The target is a JAB domain-containing protein from Gammaproteobacteria.

Target sequence: MQFFIDLTEKQHDVIWRHLLPEGATQESAAFIFAEFHEDNKTLLLKAQDYFLVEQDGFIAQYDDYIELSDESRISIIKQAHQTNTALIELHSHPFDSPWSAAFSIADMNGFEETVPHMWWRLPGRPYAAIVVSPRGFDSLVWQKDPNSPECLSALRVDKKVLKPTGMTLGGKHVISK

Starting binder sequence: GRRYRFDRMTPEQREAVISFLQAWNGISYEDARRKLERAPDLYLRDVAILIASEQGRDLDDLVEED

All structures and effects described here are computed predictions, not verified by measurement.

## Variant 1: N25T, A39W and D46Y

With N25T, A39W and D46Y, the binder's engagement with the target likely fades sharply. In the starting design, N25 hydrogen-bonds to the backbone of the target's W120, and A39, in a loop, lies against that tryptophan. D46, in helix 3, forms salt bridges with the target's R73 and R121. Tyrosine gives up that charge pairing, and tryptophan adds considerable bulk, but the variant has no reliable placement and no single mutation can be blamed. The starting sequence remains the working design.

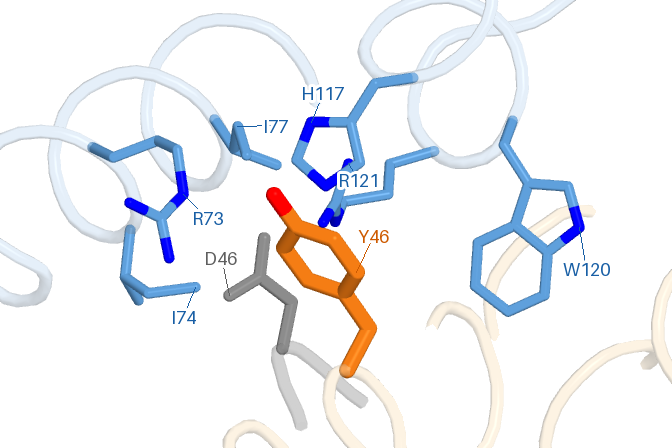
D46Y laid onto the earlier pose near the target's R73, H117 and R121, with the old side chain gray, the new one orange and target residues blue. Here and below, any dashes link polar atoms that lie close in one sampled model; a bond that most other predictions lack is treated as absent in the text.

## Variant 2: W24T

With W24T, the predicted affinity of the binder for the target falls. W24, in helix 1, rests against the target's K78, H81 and R121, and hydrogen-bonds to H81 and the backbone of R121. The model cannot place the variant with confidence. Threonine probably reaches little of the surface that the broad indole ring covers, and W24 is retained.

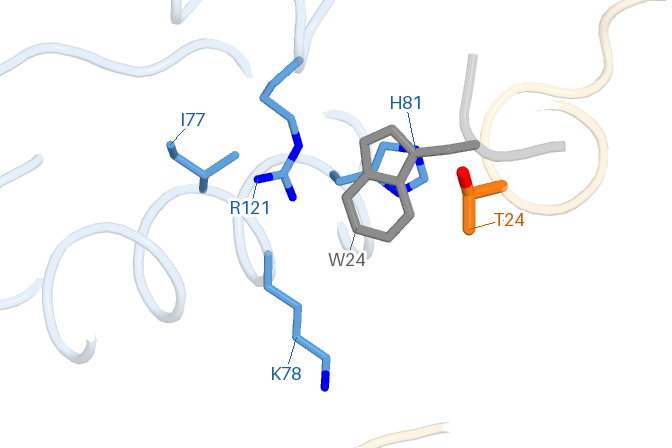
W24T beside the target's I77, K78, H81 and R121.

## Variant 3: L36M and L50F

Provided L36M and L50F are present, the binder's hold on the target is expected to tighten greatly. In helix 2, M36 meets the target's W120 as leucine did. In helix 3, F50 keeps leucine's contacts with the target's I74 and K78 and extends to I77 and R121. Elsewhere, the binder's K35 takes over from N25 in bonding to the W120 backbone.

The phenyl ring plausibly fills more of a surface formed by isoleucines and the hydrocarbon stems of basic residues, although the two mutations cannot be credited separately. Both enter the working design.

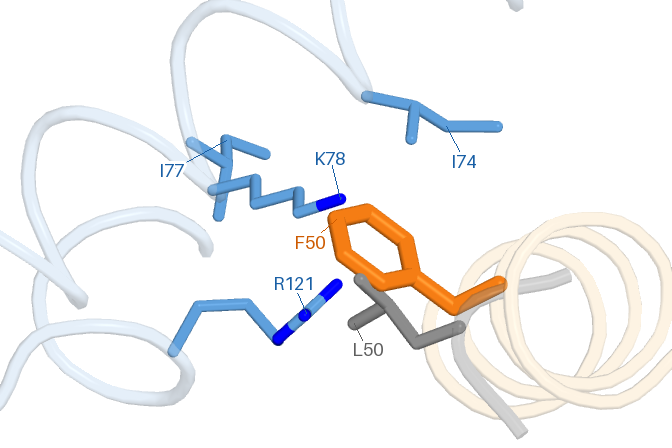
L50F among the target's I74, I77, K78 and R121.

## Variant 4: I49L

Once I49L is made, the modelled interaction with the target is undermined. Both side chains lie against the target's D70 and I74 from helix 3, while the binder's K35 loses its hydrogen bond to the target's W120. Branching next to the backbone may suit this position, but the contacts do not clearly explain the decline. I49 stays.

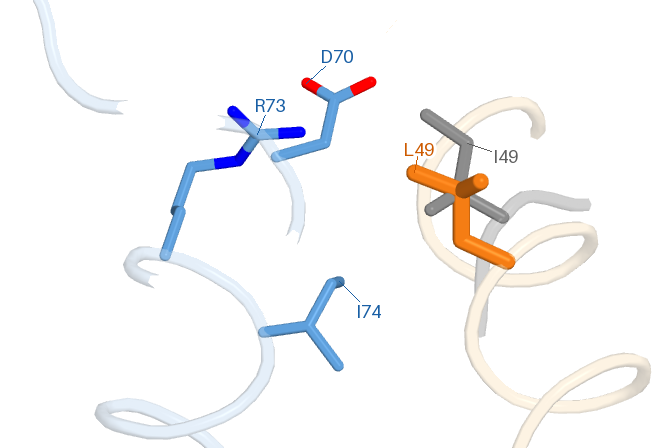
I49L next to the target's D70, R73 and I74.

## Variant 5: A39F

In this binder, A39F is predicted to reduce binding severely. The loop alanine sits against the target's W120, and with phenylalanine no dependable binding arrangement emerges. The likely cause is too little room for a ring, which would also fit the decline of the variant containing A39W. Alanine is kept.

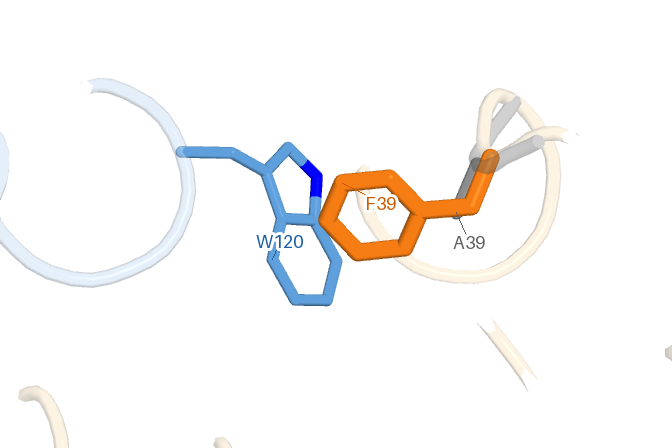
A39F laid onto the earlier pose beside the target's W120.

## Variant 6: E54K

The calculations predict that E54K weakens binding greatly. E54, in helix 3, lies along the target's K78 and forms a salt bridge with it. Lysine presumably turns that attraction into repulsion, though the variant's position is too uncertain to show this. The working design keeps E54.

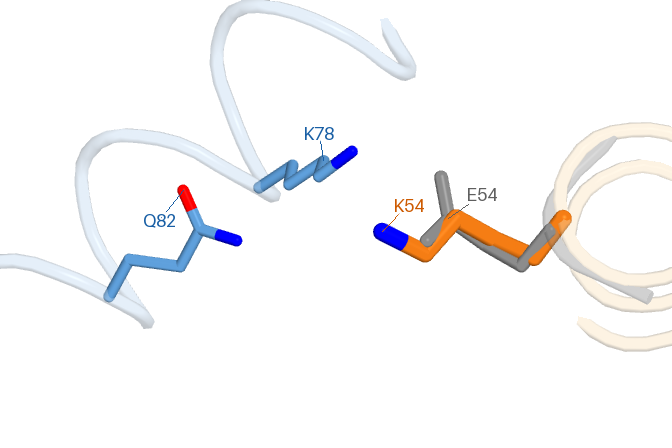
E54K laid onto the earlier pose near the target's K78 and Q82.

## Variant 7: R38E

The R38E variant's engagement with the target likely intensifies. Neither residue at this helix 2 position makes a lasting contact with the target. Elsewhere, the binder's F20 comes against the target's R121, and K35 draws back from W120. Direct contacts do not account for the gain, but a more negative binder may suit a site rich in arginine and lysine. R38E is carried forward.

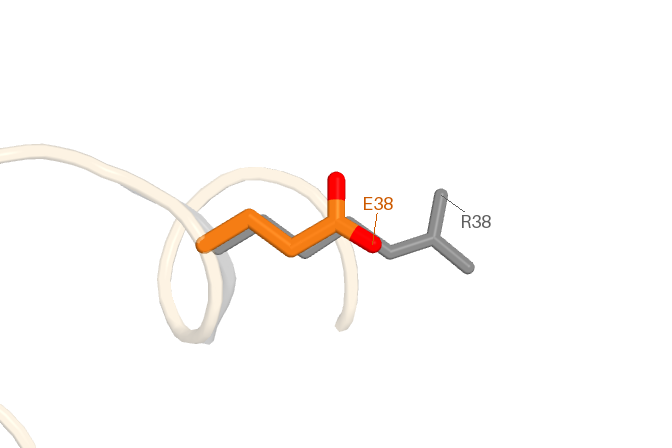
R38E, with no target residue close enough to be drawn.

## Variant 8: N25V

With N25V, the computed affinity falls steeply. N25, in helix 1, rests on the target's P123 in the working design, whereas valine only grazes it. The binder's K35 returns to the target's W120, but D46 loses its salt bridge to the target's R121, and F20 leaves that arginine too. A branched, nonpolar residue here may shift the binder enough to disturb more distant pairings. The mutation is dropped.

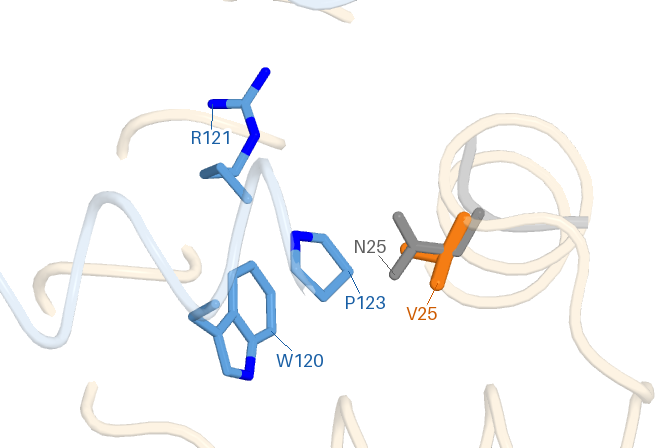
N25V near the target's W120, R121 and P123.

## Variant 9: F20W, L21Q and R45I

Provided F20W, L21Q and R45I are present, the binder's hold is expected to loosen considerably. In helix 1, W20 keeps phenylalanine's contact with the target's R121, but polar Q21 scarcely reaches W120, against which leucine nestled. In helix 3, I45 gives up arginine's salt bridge to the target's D70. The binder's E54 also loses its bridge to the target's K78. Lost hydrophobic contact and lost charge pairing could both contribute, and none of these mutations is kept.

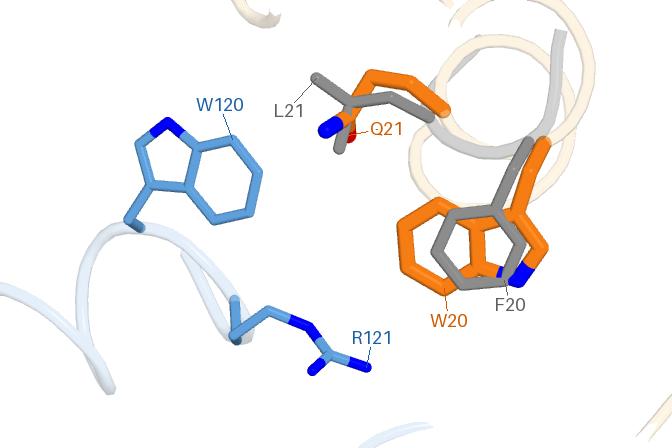
F20W and L21Q beside the target's W120 and R121.

## Variant 10: K35Y, I49T and F50Q

Once K35Y, I49T and F50Q are made, the predicted interaction is preserved at about the level of the working design. Y35 lies against the target's W120 and bonds to its backbone, where lysine had only a glancing contact. T49, branched like isoleucine, still meets the target's D70 and I74. Q50 gives up phenylalanine's contact with the target's I77, but touches I74 and K78 and hydrogen-bonds to R121.

Gains and losses may cancel, so no mutation is shown to be neutral alone. The working design is unchanged.

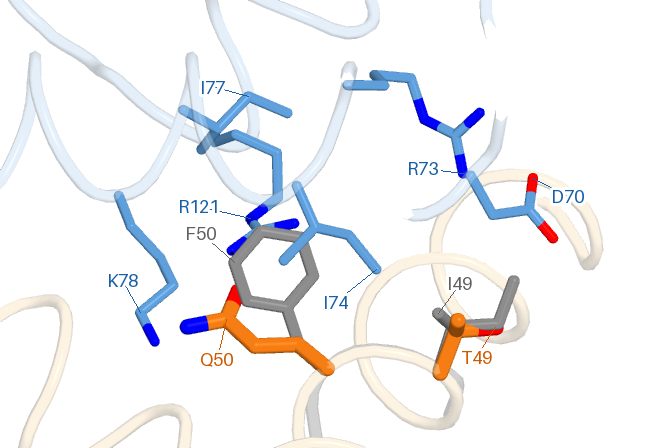
F50Q and I49T facing the target's D70, I74, I77, K78 and R121.

## Variant 11: F50V

In this binder, F50V reduces modelled binding drastically. Phenylalanine spans the target's I74, I77 and R121, while valine reaches only I74. The binder's L21 and M36 also come away from the target's W120. Since the glutamine-containing variant held its ground, reach toward R121 may matter more here than hydrophobicity alone. F50 remains.

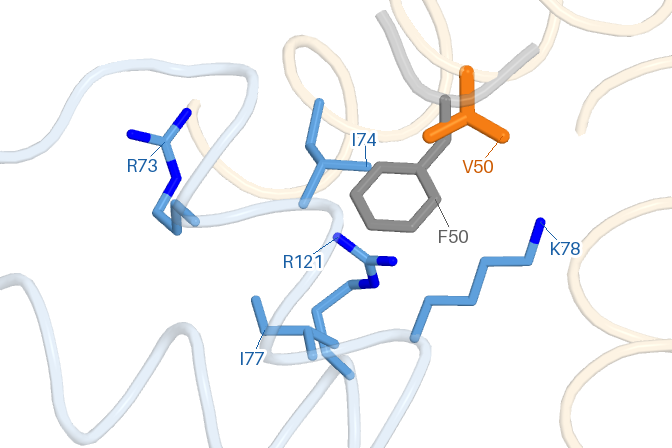
F50V among the target's I74, I77, K78 and R121.

## Variant 12: F20Y, L21F and N25F

Together, F20Y, L21F and N25F are predicted to weaken binding greatly. The original helix 1 residues touch the target's R121, W120 and P123, respectively. All three replacements are larger and may crowd this stretch of the target, but the model finds no convincing fit from which to judge. The variant is set aside.

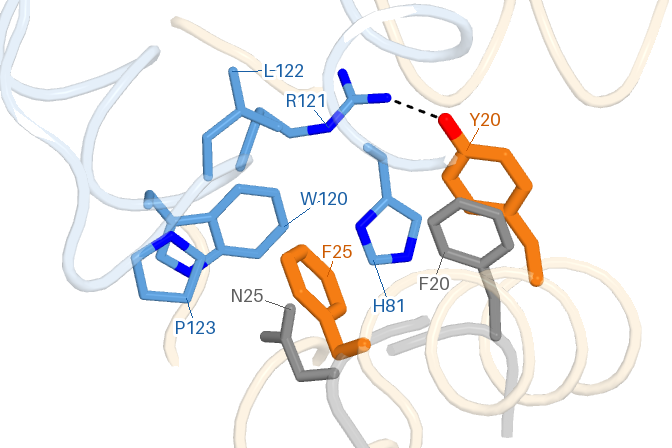
N25F and F20Y near the target's H81, W120, R121 and P123.

## Variant 13: Y43W

The Y43W variant's engagement with the target likely remains about steady. Y43, in helix 3, lies against the target's H117 and W120 and hydrogen-bonds to the H117 backbone. Tryptophan keeps the contacts with both rings, adds P116, and bonds to the target's E113 instead. Either large aromatic residue with a hydrogen-bond donor appears to serve. Without a clear gain, Y43 stays.

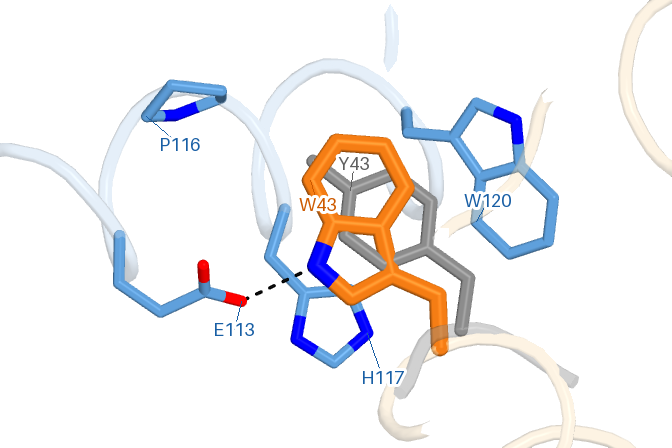
Y43W beside the target's E113, P116, H117 and W120.

## Variant 14: Y43H, I49M and E54Q

With Y43H, I49M and E54Q, the predicted affinity falls a long way. Histidine offers a smaller ring to the target's H117 and W120, methionine removes the branched shape beside D70 and I74, and glutamine lacks the charge that paired with K78. Any of these could matter, as the variant cannot be positioned reliably. None is adopted.

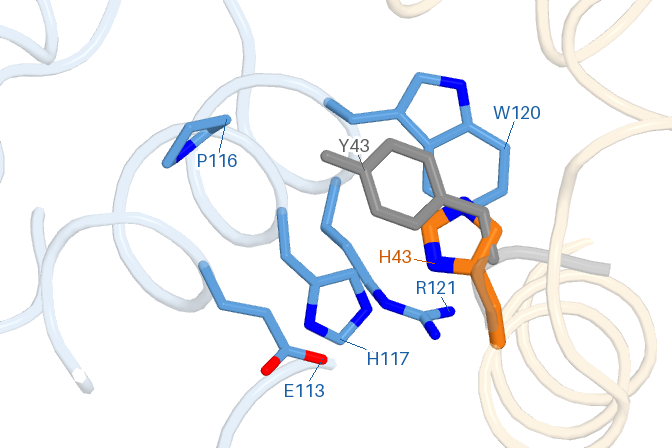
Y43H near the target's E113, H117, W120 and R121.

## Variant 15: Y43H, V47L and I49L

Provided Y43H, V47L and I49L are present, the binder's hold is expected to loosen markedly. H43 still meets the target's H117 and W120 but lacks tyrosine's backbone hydrogen bond. L47 touches the target's W120 as valine did, while L49 only brushes D70, R73 and I74. The binder's F20 and W24 also lose contact with the target's R121. I49L was unfavorable alone, and the lost bond may add to its cost. The working design stands.

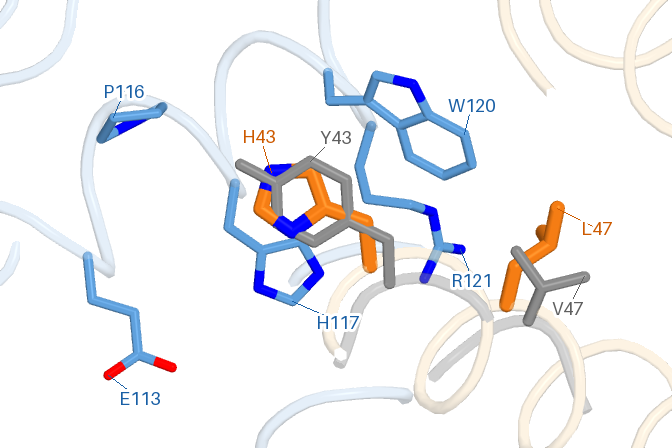
Y43H and V47L near the target's H117, W120 and R121.

## Variant 16: N25D, A48L and S53D

Once N25D, A48L and S53D are made, the modelled interaction is strengthened. In helix 3, S53 hardly reached the target's I74, whereas D53 rests against it and forms a salt bridge with K78, taking over from the binder's E54. D25 only skims the target's R121 and P123, and position 48 makes no lasting contact before or after. The binder's K35 regains its bond to the target's W120.

The new salt bridge and added negative charge are plausible causes, though neither is isolated. Since D25 loosens the P123 contact much as valine did, that contact seems dispensable. All three mutations join the working design.

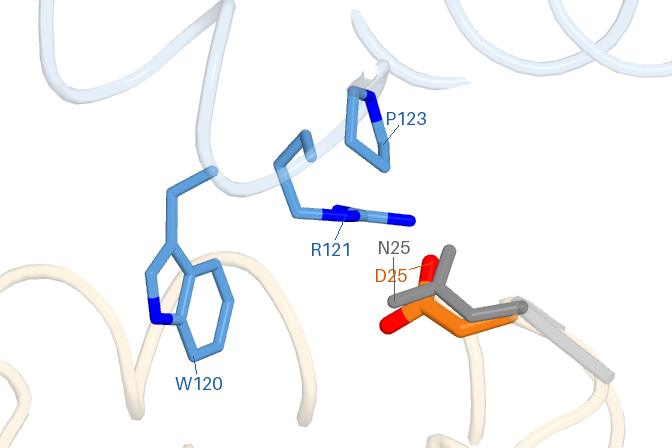
N25D beside the target's W120, R121 and P123.

## Variant 17: Y43L

In this binder, Y43L is computed to reduce binding sharply. Leucine still touches the target's H117 and W120, but has neither an aromatic face nor a group that can bond to the H117 backbone. The binder's M36 also loses contact with the target's W120. Nonpolar contact alone appears insufficient here, and tyrosine is retained.

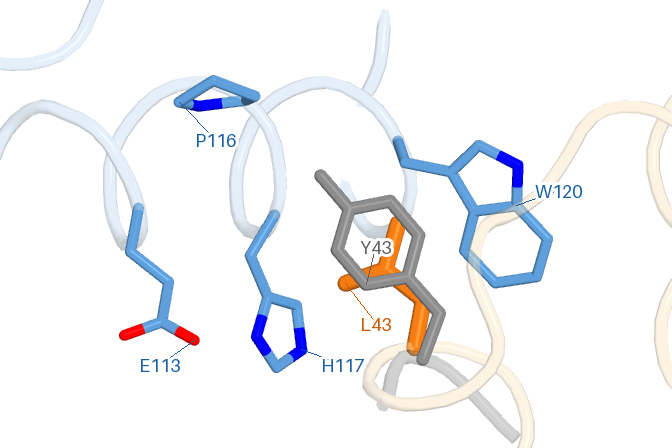
Y43L beside the target's E113, P116, H117 and W120.

## The resulting design

The best design is variant 16, which carries N25D, L36M, R38E, A48L, L50F and S53D. It has a confidently modelled interface and is predicted to bind far better than the starting design.

Final binder sequence: GRRYRFDRMTPEQREAVISFLQAWDGISYEDARRKMEEAPDLYLRDVLIFIADEQGRDLDDLVEED

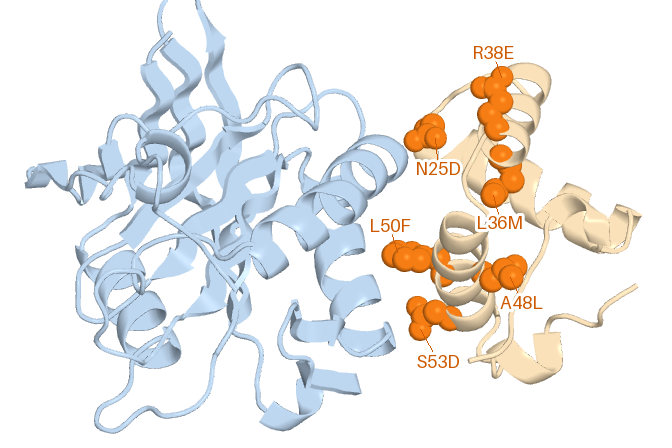
The whole final complex, with the target pale blue, the binder pale orange and side chains that differ from the start as orange spheres.

## What the target wants from a binder

The predictions favor close enclosure of the target's W120, here by the binder's L21, K35, M36, A39, Y43 and V47. Position 39 appears to need a small side chain. Position 43 favors a large aromatic residue that can donate a hydrogen bond, either tyrosine or tryptophan.

Along the target helix bearing I74, I77, K78 and H81, they favor tryptophan at binder position 24 and a far-reaching side chain such as phenylalanine at 50, both extending to the target's R121. At binder position 49, isoleucine is preferred to leucine.

They also favor complementary charges: the binder's D46 against the target's R73 and R121, an acid at 53 or 54 against K78, and R45 against D70. Extra negative charge without direct contact, as at binder position 38, may help too.

The binder changes to avoid, on these predictions, are bulk at 39, short side chains at 24 or 50, valine at 25, leucine at 43 and a positive charge at 54.